Mutating a minibinder against a SET domain methyltransferase

The target is a SET domain-containing protein-lysine N-methyltransferase from Acidobacteriota.

Target sequence: MALVVRPSPIHSVGVYATAPIRKGTRVVEYTGERITLEEADRRYDGVSRTYLYGLDDGKTVIDGDGMGAYLNHSCDPNCEVDEIKGRVWLFAIREIAAGEELVWDYNLYDDDEPAPCHCGSRKCRGTMYSREWMAKMRRQEARRKKQKSAASRKRKTTRKTKTTRPAAALNSAVSKPGHAPFRITA

Starting binder: QTLAFYNISPKELRKLEDKIMKEFGVKSPSELTEEIFKEYFIKNGYIKEEKDPNTLYMDPTKKQ

This is the structural model for those sequences.
Amino acid sequence: MALVVRPSPIHSVGVYATAPIRKGTRVVEYTGERITLEEADRRYDGVSRTYLYGLDDGKTVIDGDGMGAYLNHSCDPNCEVDEIKGRVWLFAIREIAAGEELVWDYNLYDDDEPAPCHCGSRKCRGTMYSREWMAKMRRQEARRKKQKSAASRKRKTTRKTKTTRPAAALNSAVSKPGHAPFRITA
Amino acid sequence: QTLAFYNISPKELRKLEDKIMKEFGVKSPSELTEEIFKEYFIKNGYIKEEKDPNTLYMDPTKKQ
């Protein structure tokens, strides 16, 4: 495949086309070791940048090791992911010119770590989190402000949510049926 | 000329990013420009491979 890894204005490095790519082309596989969620949590405890992709079964994670892991997020993507028989592929969803960066919408969710977006598109939402997740966070923020104005000094209810799911360059929310909602921290 | 990478895994890239960010006082990987990568590679003696006139290929795992 005519792809190259180069510095990217979006994030560190990205994947670029060296020749035109037709709409519908299967451009690259998201390759890597298949591990459990528990193993991913152990490997990446305290690591802020990971390249993990959660499979549809909700229990298997790909620990990214190749070209597919380097595709950056954009709020106006030219690629999308699809899981086919346990393998994750990136597909062109429109024609891609030579020299153009390949990007897909990560639609992050279920995490509190900041995930600012630098994709530069006119449609940029400012974050890699999905619109649905952002709406949920805004509702939670509104509740906190109401509690703060009520001057509450209540003791915090302790909950065990110590483990933030590892995340990097992943789209854990896809429009296709059967995709497990899987959040990432990047 | 543009810079291109090969022979680097995501784990190796993360370590490299951390080193460059620390050396250049950069807070985020999104601030790692092509010029910063090039400056770091030159300063630290990394091997460059020219494979075409418009692209300079770099293996960031190799140093002299």
């Amino acid at each position: 495949m005519a792809l190259v890894v180069r510095p990217s204005p979006i994030h560190s490095v990205g994947v670029y086309a060296t020749a035109p790519i037709r709409k519908g082309t299967r451009v690259v596989e998201y390759t890597g070791e298949r591990i459990t969620l528990e193993e991913a949590d152990r490997r990446y405890d305290g690591v802020s940048r990971t390249y993990l992709y959660g499979l549809d079964d909700g229990k298997t994670v790909i620990d990214g090791d190749g070209m597919g892991a380097y595709l950056n997020h954009s709020c106006d993507p030219n690629c999308e992911v699809d899981e086919i028989k346990g393998r994750v592929w990136l597909f062109a969803i429109r024609e891609i010119a030579a020299g153009e960066e390949l990007v897909w919408d990560y639609n992050l969710y279920d995490d509190d770590e900041p995930a600012p977006c630098h994709c530069g598109s006119r449609k940029c939402r400012g974050t890699m989190y999905s619109r649905e997740w952002m709406a949920k966070m805004r509702r939670q923020e509104a509740r906190r402000k109401k509690q703060k104005s009520a001057a509450s000094r209540k003791r915090k209810t302790t909950r065990k949510t110590k483990t933030t799911r590892p995340a990097a360059a992943l789209n854990s929310a896809v429009s296709k049926p059967g995709h497990a909602p899987f959040r990432i921290t990047a | 000329q543009t810079l291109a990478f090969y022979n680097i895994s995501p784990k190796e890239l993360r370590k490299l990013e951390d080193k460059i960010m620390k050396e250049f006082g950069v807070k985020s990987p999104s601030e790692l420009t092509e010029e910063i990568f090039k400056e770091y590679f030159i300063k630290n003696g990394y091997i460059k491979e020219e494979k075409d006139p418009n692209t300079l290929y770099m293996d960031p795992t190799k140093k002299q």

All structures and binding effects described here are computed, not measured.

1. Binder Arg14 changes to Lys and Glu17 to Asp. Arg14 packs against target Val47 and Arg49 and hydrogen-bonds to the latter, while Glu17 bonds to target Ser12 and forms a salt bridge with Arg49. Predicted binding is far weaker, with no reliable placement of the binder. Both charges are preserved, so side-chain reach and shape probably matter.

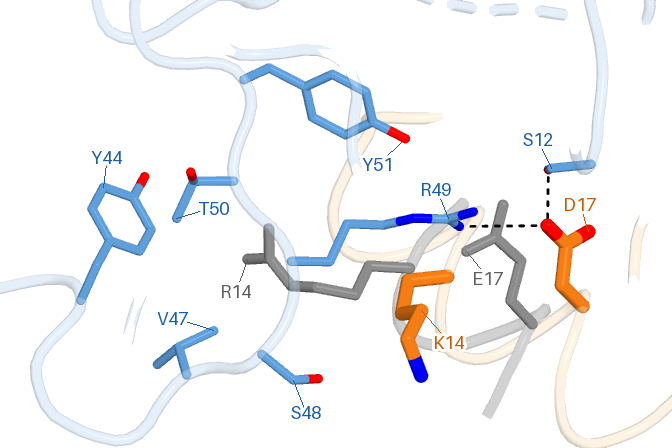
Arg14 to Lys and Glu17 to Asp near target Ser12, Val47 and Arg49, with old side chains gray, new ones orange and target residues blue. These views use one predicted model apiece and draw its polar contacts as dashes; a bond that most other predictions lack is treated as absent in the text.

2. Leu13, which lies against target Val13 and Tyr70, becomes Met. Phe37, which covers target Pro7, Ser12 and Val13, becomes Trp. This variant is a much poorer predicted binder, and its position is uncertain. The larger Trp ring may not fit, though either mutation could be responsible.

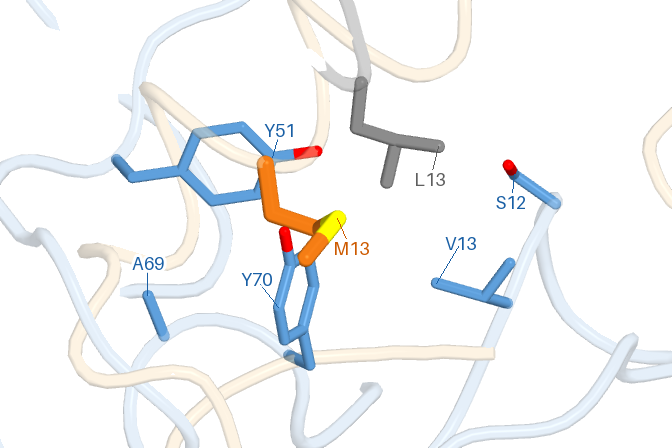
Leu13 to Met, overlaid on the earlier pose, near target Val13 and Tyr70.

3. The next variant combines Leu3 to Glu, Ala4 to Gly and Leu13 to Tyr. In the binder's first strand, Leu3 touches target Pro7 and Ala4 grazes target residues 4 to 6; Leu13 meets target Val13 and Tyr70. Predicted affinity decreases, and no dependable complex emerges. Glu sacrifices a nonpolar contact, Gly may loosen the strand, and Tyr may crowd its neighbors.

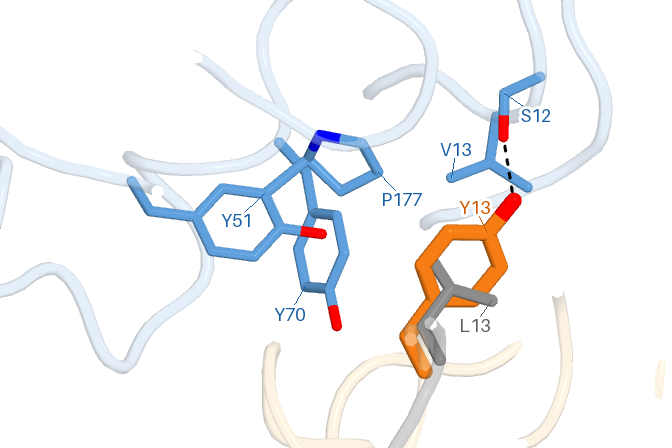
Leu13 to Tyr beside target Val13, Tyr51 and Tyr70.

4. Phe5 changes to Met and Ile8 to Val. Phe5 pairs its backbone with target Val5 and packs against Val5, Arg6, Pro7 and Val13, while Ile8 contacts target Tyr70. Predicted binding is weaker, with the docking left unresolved. Both replacements are hydrophobic but smaller, and may cover this surface less well.

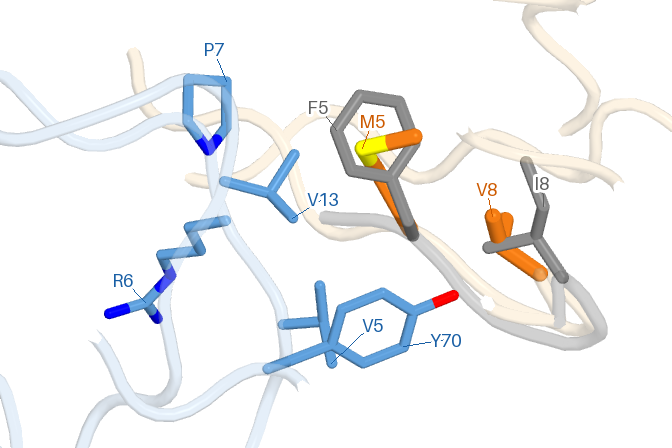
Phe5 to Met and Ile8 to Val near target Val5, Pro7, Val13 and Tyr70.

5. Glu17, the partner of target Ser12 and Arg49, becomes Tyr, and Glu34, which rests on target Pro7, becomes Gln. Predicted affinity decreases sharply, and the binder finds no convincing position. Tyr cannot form the salt bridge, a plausible cause, although Gln34 may contribute.

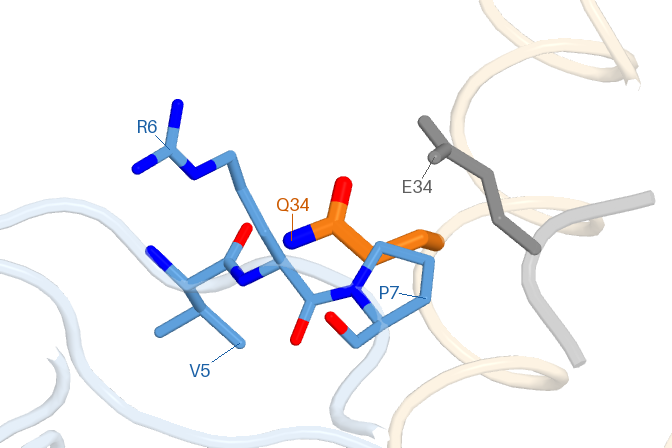
Glu34 to Gln, overlaid on the earlier pose, near target Arg6 and Pro7.

6. Arg14, beside target Val47 and Arg49, becomes Leu. Ser30, a loop residue that skims target residues 10 to 12 and His118, becomes Gln. The variant is a better predicted binder and becomes the best design so far. Leu14 keeps a backbone hydrogen bond to target Arg49 and packs against Arg49 and Tyr51. Gln30 bonds to target His118, while Phe37 loses touch with target Val13. Nonpolar packing and the removal of a positive charge beside Arg49 may help, but so may the new bond.

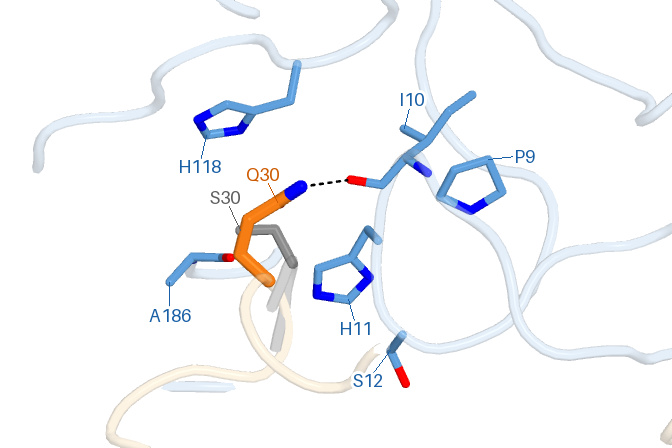
Ser30 to Gln near target His11, Ser12 and His118.

7. On this new background, Leu13 changes to Lys, Glu17 to Asp and Glu34 to Lys. The original residues contact target Val13 and Tyr70, Ser12 and Arg49, and Pro7, respectively. Predicted binding is much weaker, and no trustworthy pose results. Lys13 would put a charge in a hydrophobic patch, and Asp17 may again be too short.

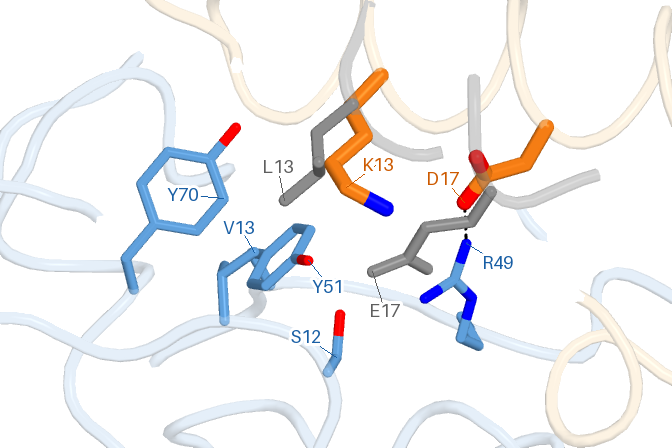
Leu13 to Lys and Glu17 to Asp near target Ser12, Val13, Arg49 and Tyr70.

8. Leu13, against target Val13 and Tyr70, becomes Met; Gln30, bonded to target His118, reverts to Ser; and Ile47, which has no lasting target contact, becomes Val. Predicted affinity increases, and all three mutations carry forward. Met13 keeps the same partners, and Ser30 gives up the His118 bond. Elsewhere, Pro10 gains target Ala69, Lys11 bonds to target Tyr44, and Phe37 regains target Val13. Flexible Met may let the helix settle more closely. The result also suggests that the His118 bond is dispensable and that Trp37 is the likelier problem in variant 2.

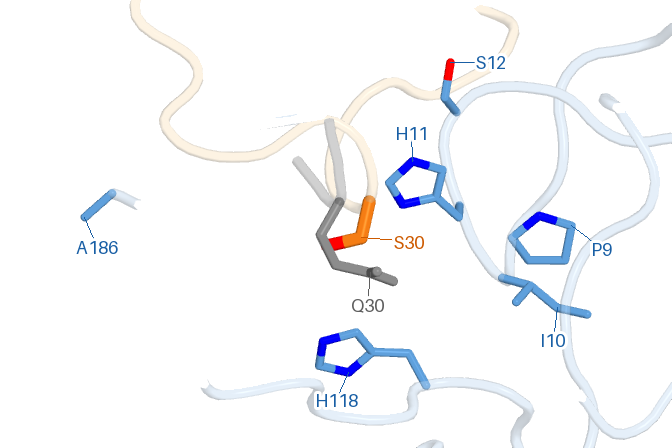
Gln30 to Ser near target His11, Ser12 and His118.

9. Val26, with no persistent target contact, changes to Ala, and Tyr57, which only brushes target Val4, changes to Val. Predicted binding is stronger, making this the best design so far. Neither new residue holds a contact with the target. However, binder Tyr6 now packs on target Val4 and Ser30 bonds to target His11, while Pro29 loses its backbone bond to target Ser12. The benefit seems indirect, perhaps a small rearrangement of the binder.

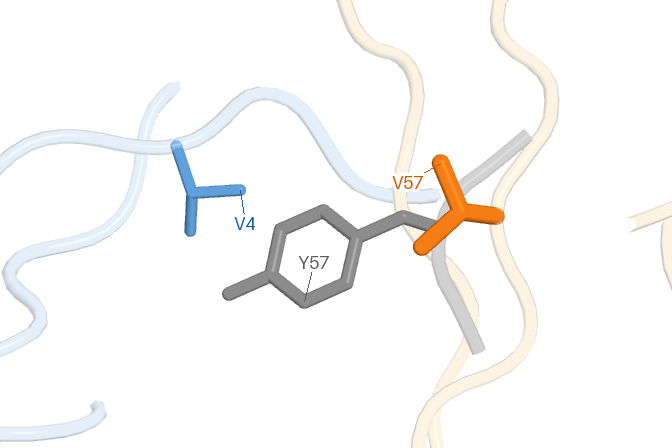
Tyr57 to Val near target Val4.

10. Ala4, in light contact with target residues 4 to 6, becomes Asn. Pro10, nestled against target Tyr51, Asp65, Gly66, Ala69 and Tyr70, becomes Lys. The result is a poorer predicted binder. Asn4 packs on target Val4 and bonds to Arg6, and binder residues 9 to 11 gain hydrogen bonds to target Asp65. Yet Lys10 loses target Gly66, and Leu14 stops packing on target Arg49. The added bonds may not repay the loss of a rigid, snug proline at the start of the helix.

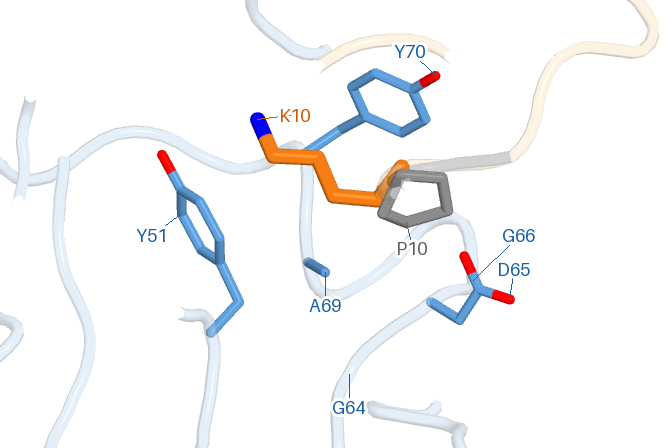
Pro10 to Lys among target Tyr51, Asp65, Gly66, Ala69 and Tyr70.

11. Leu14, which packs on target Arg49 and Tyr51, changes to Glu, and Pro29, which packs on target His11 and Arg49, changes to Leu. Predicted affinity decreases steeply, leaving no well-defined complex. Although Glu could pair with Arg49, it may pack less well, and removing Pro29 may reshape its loop.

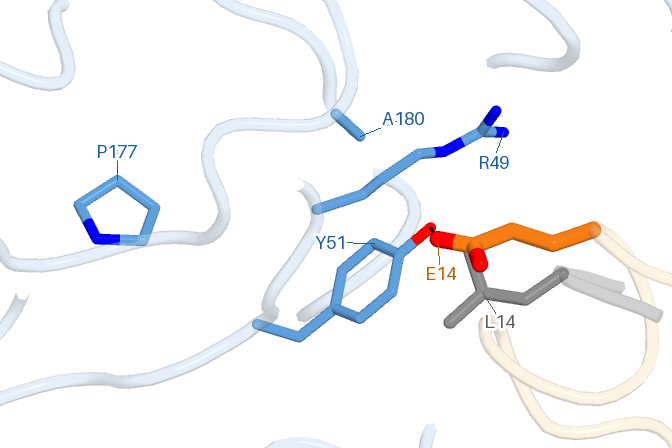
Leu14 to Glu beside target Arg49 and Tyr51.

12. Glu17, bonded to target Ser12 and Arg49, becomes Arg, while Phe37, over target Pro7, Ser12 and Val13, becomes Leu. This is a far poorer predicted binder whose placement is unreliable. Arg17 would be expected to repel target Arg49, and Leu offers less surface than the ring.

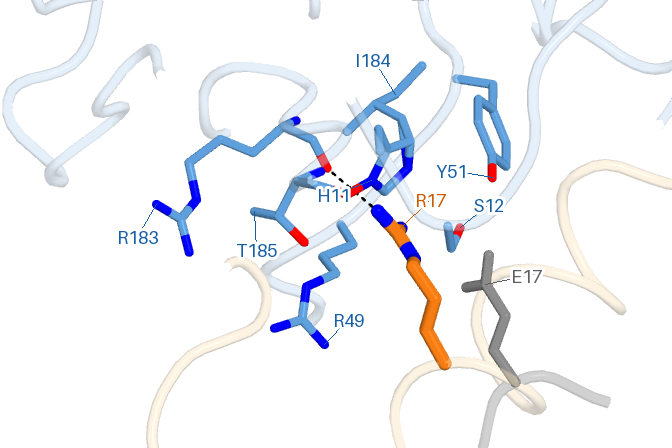
Glu17 to Arg near target His11, Ser12 and Arg49.

13. Ile8 changes to Lys and Ser9 to Asn. Both loop residues hydrogen-bond through their backbones to target Tyr70. Predicted binding is much weaker, with no settled pose. Backbone bonds need no particular side chain, so the mutations may instead disturb the loop shape that presents them.

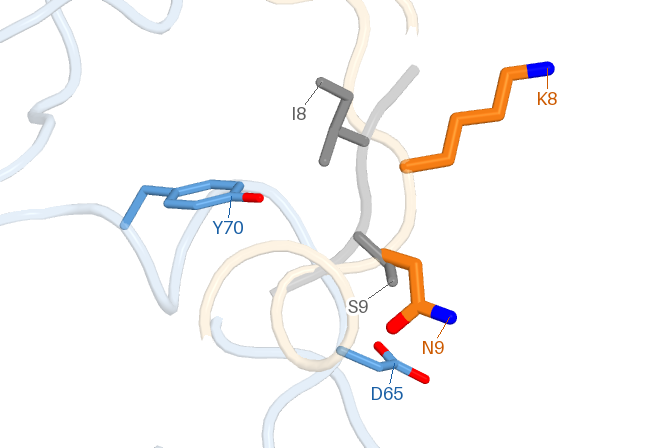
Ile8 to Lys and Ser9 to Asn near target Asp65 and Tyr70.

14. Met13 becomes Val, Leu14 becomes Gln and Phe37 becomes Tyr. Between them, the old residues pack against target Pro7, Ser12, Val13, Arg49, Tyr51 and Tyr70. Predicted affinity decreases greatly, and the binding mode is uncertain. Val is shorter and less suited to a helix, while Gln and Tyr add polarity at packing sites; any could contribute.

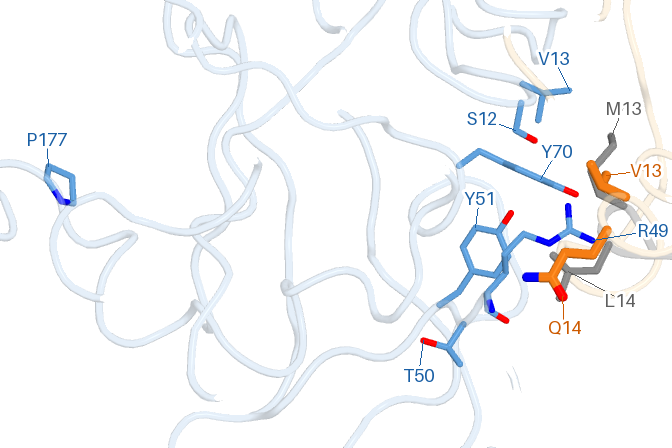
Met13 to Val and Leu14 to Gln near target Val13, Arg49, Tyr51 and Tyr70.

15. Ala4, at the interface's edge, changes to Pro; Leu14, on target Arg49 and Tyr51, to Ala; and Pro29, on target His11 and Arg49, to Asp. Predicted binding is far weaker, and the binder cannot be placed with assurance. Proline may distort the strand that pairs with the target, while the other mutations remove nonpolar surface.

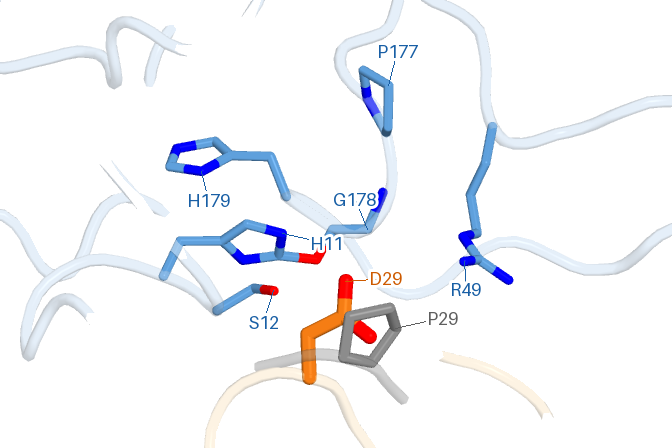
Pro29 to Asp, overlaid on the earlier pose, near target His11, Ser12 and Arg49.

16. Leu3, against target Pro7, becomes Tyr, and Pro10, in the hollow by target Tyr51 and Tyr70, becomes Ser. The variant is a much poorer predicted binder. Tyr3 makes only glancing contact, and Tyr6 leaves target Val4. Ser10 bonds to target Gly64 and Tyr70 but loses Gly66 and Ala69. As in variant 10, new hydrogen bonds do not seem to offset lost packing.

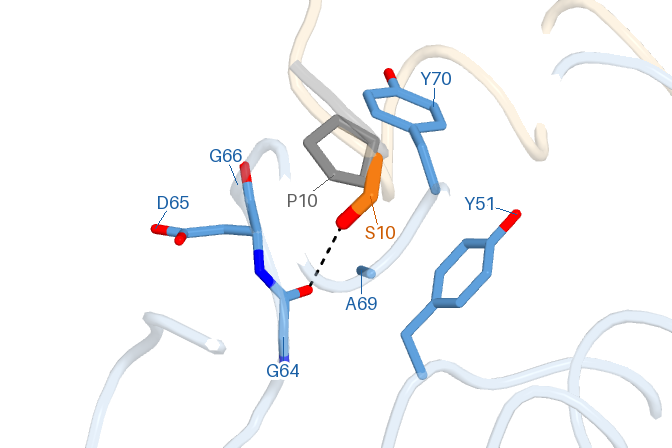
Pro10 to Ser among target Tyr51, Gly64, Gly66, Ala69 and Tyr70.

The best design overall is variant 9, a far better predicted binder than the starting design, with a confidently modelled interface. It carries Leu13 to Met, Arg14 to Leu, Val26 to Ala, Ile47 to Val and Tyr57 to Val.

Final binder: QTLAFYNISPKEMLKLEDKIMKEFGAKSPSELTEEIFKEYFIKNGYVKEEKDPNTLVMDPTKKQ

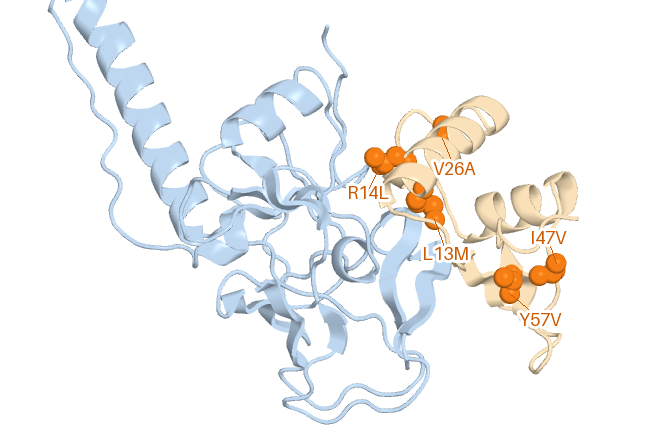
The final complex, with the target pale blue, the binder pale orange and side chains that differ from the start as orange spheres.

The predictions favor a binder whose first strand pairs with target Val5, with Leu3, Phe5 and Phe37 covering the surface around target Pro7 and Val13. They favor Ile8 and Ser9 presenting their backbones to target Tyr70, a compact proline at position 10, and medium-sized hydrophobic side chains at 13 and 14 against target Val13, Tyr70 and Tyr51. Acidic Glu17 and Asp18 complement target Arg49, with Pro29 packed alongside, and Lys11 pairs with target Asp63 in the final model.

Because every variant combines mutations, each preference is tentative. The predictions argue against shortening Glu17 or removing its charge, resizing Phe5 or Phe37, replacing Pro10 or Pro29, and trading close nonpolar packing for extra hydrogen bonds.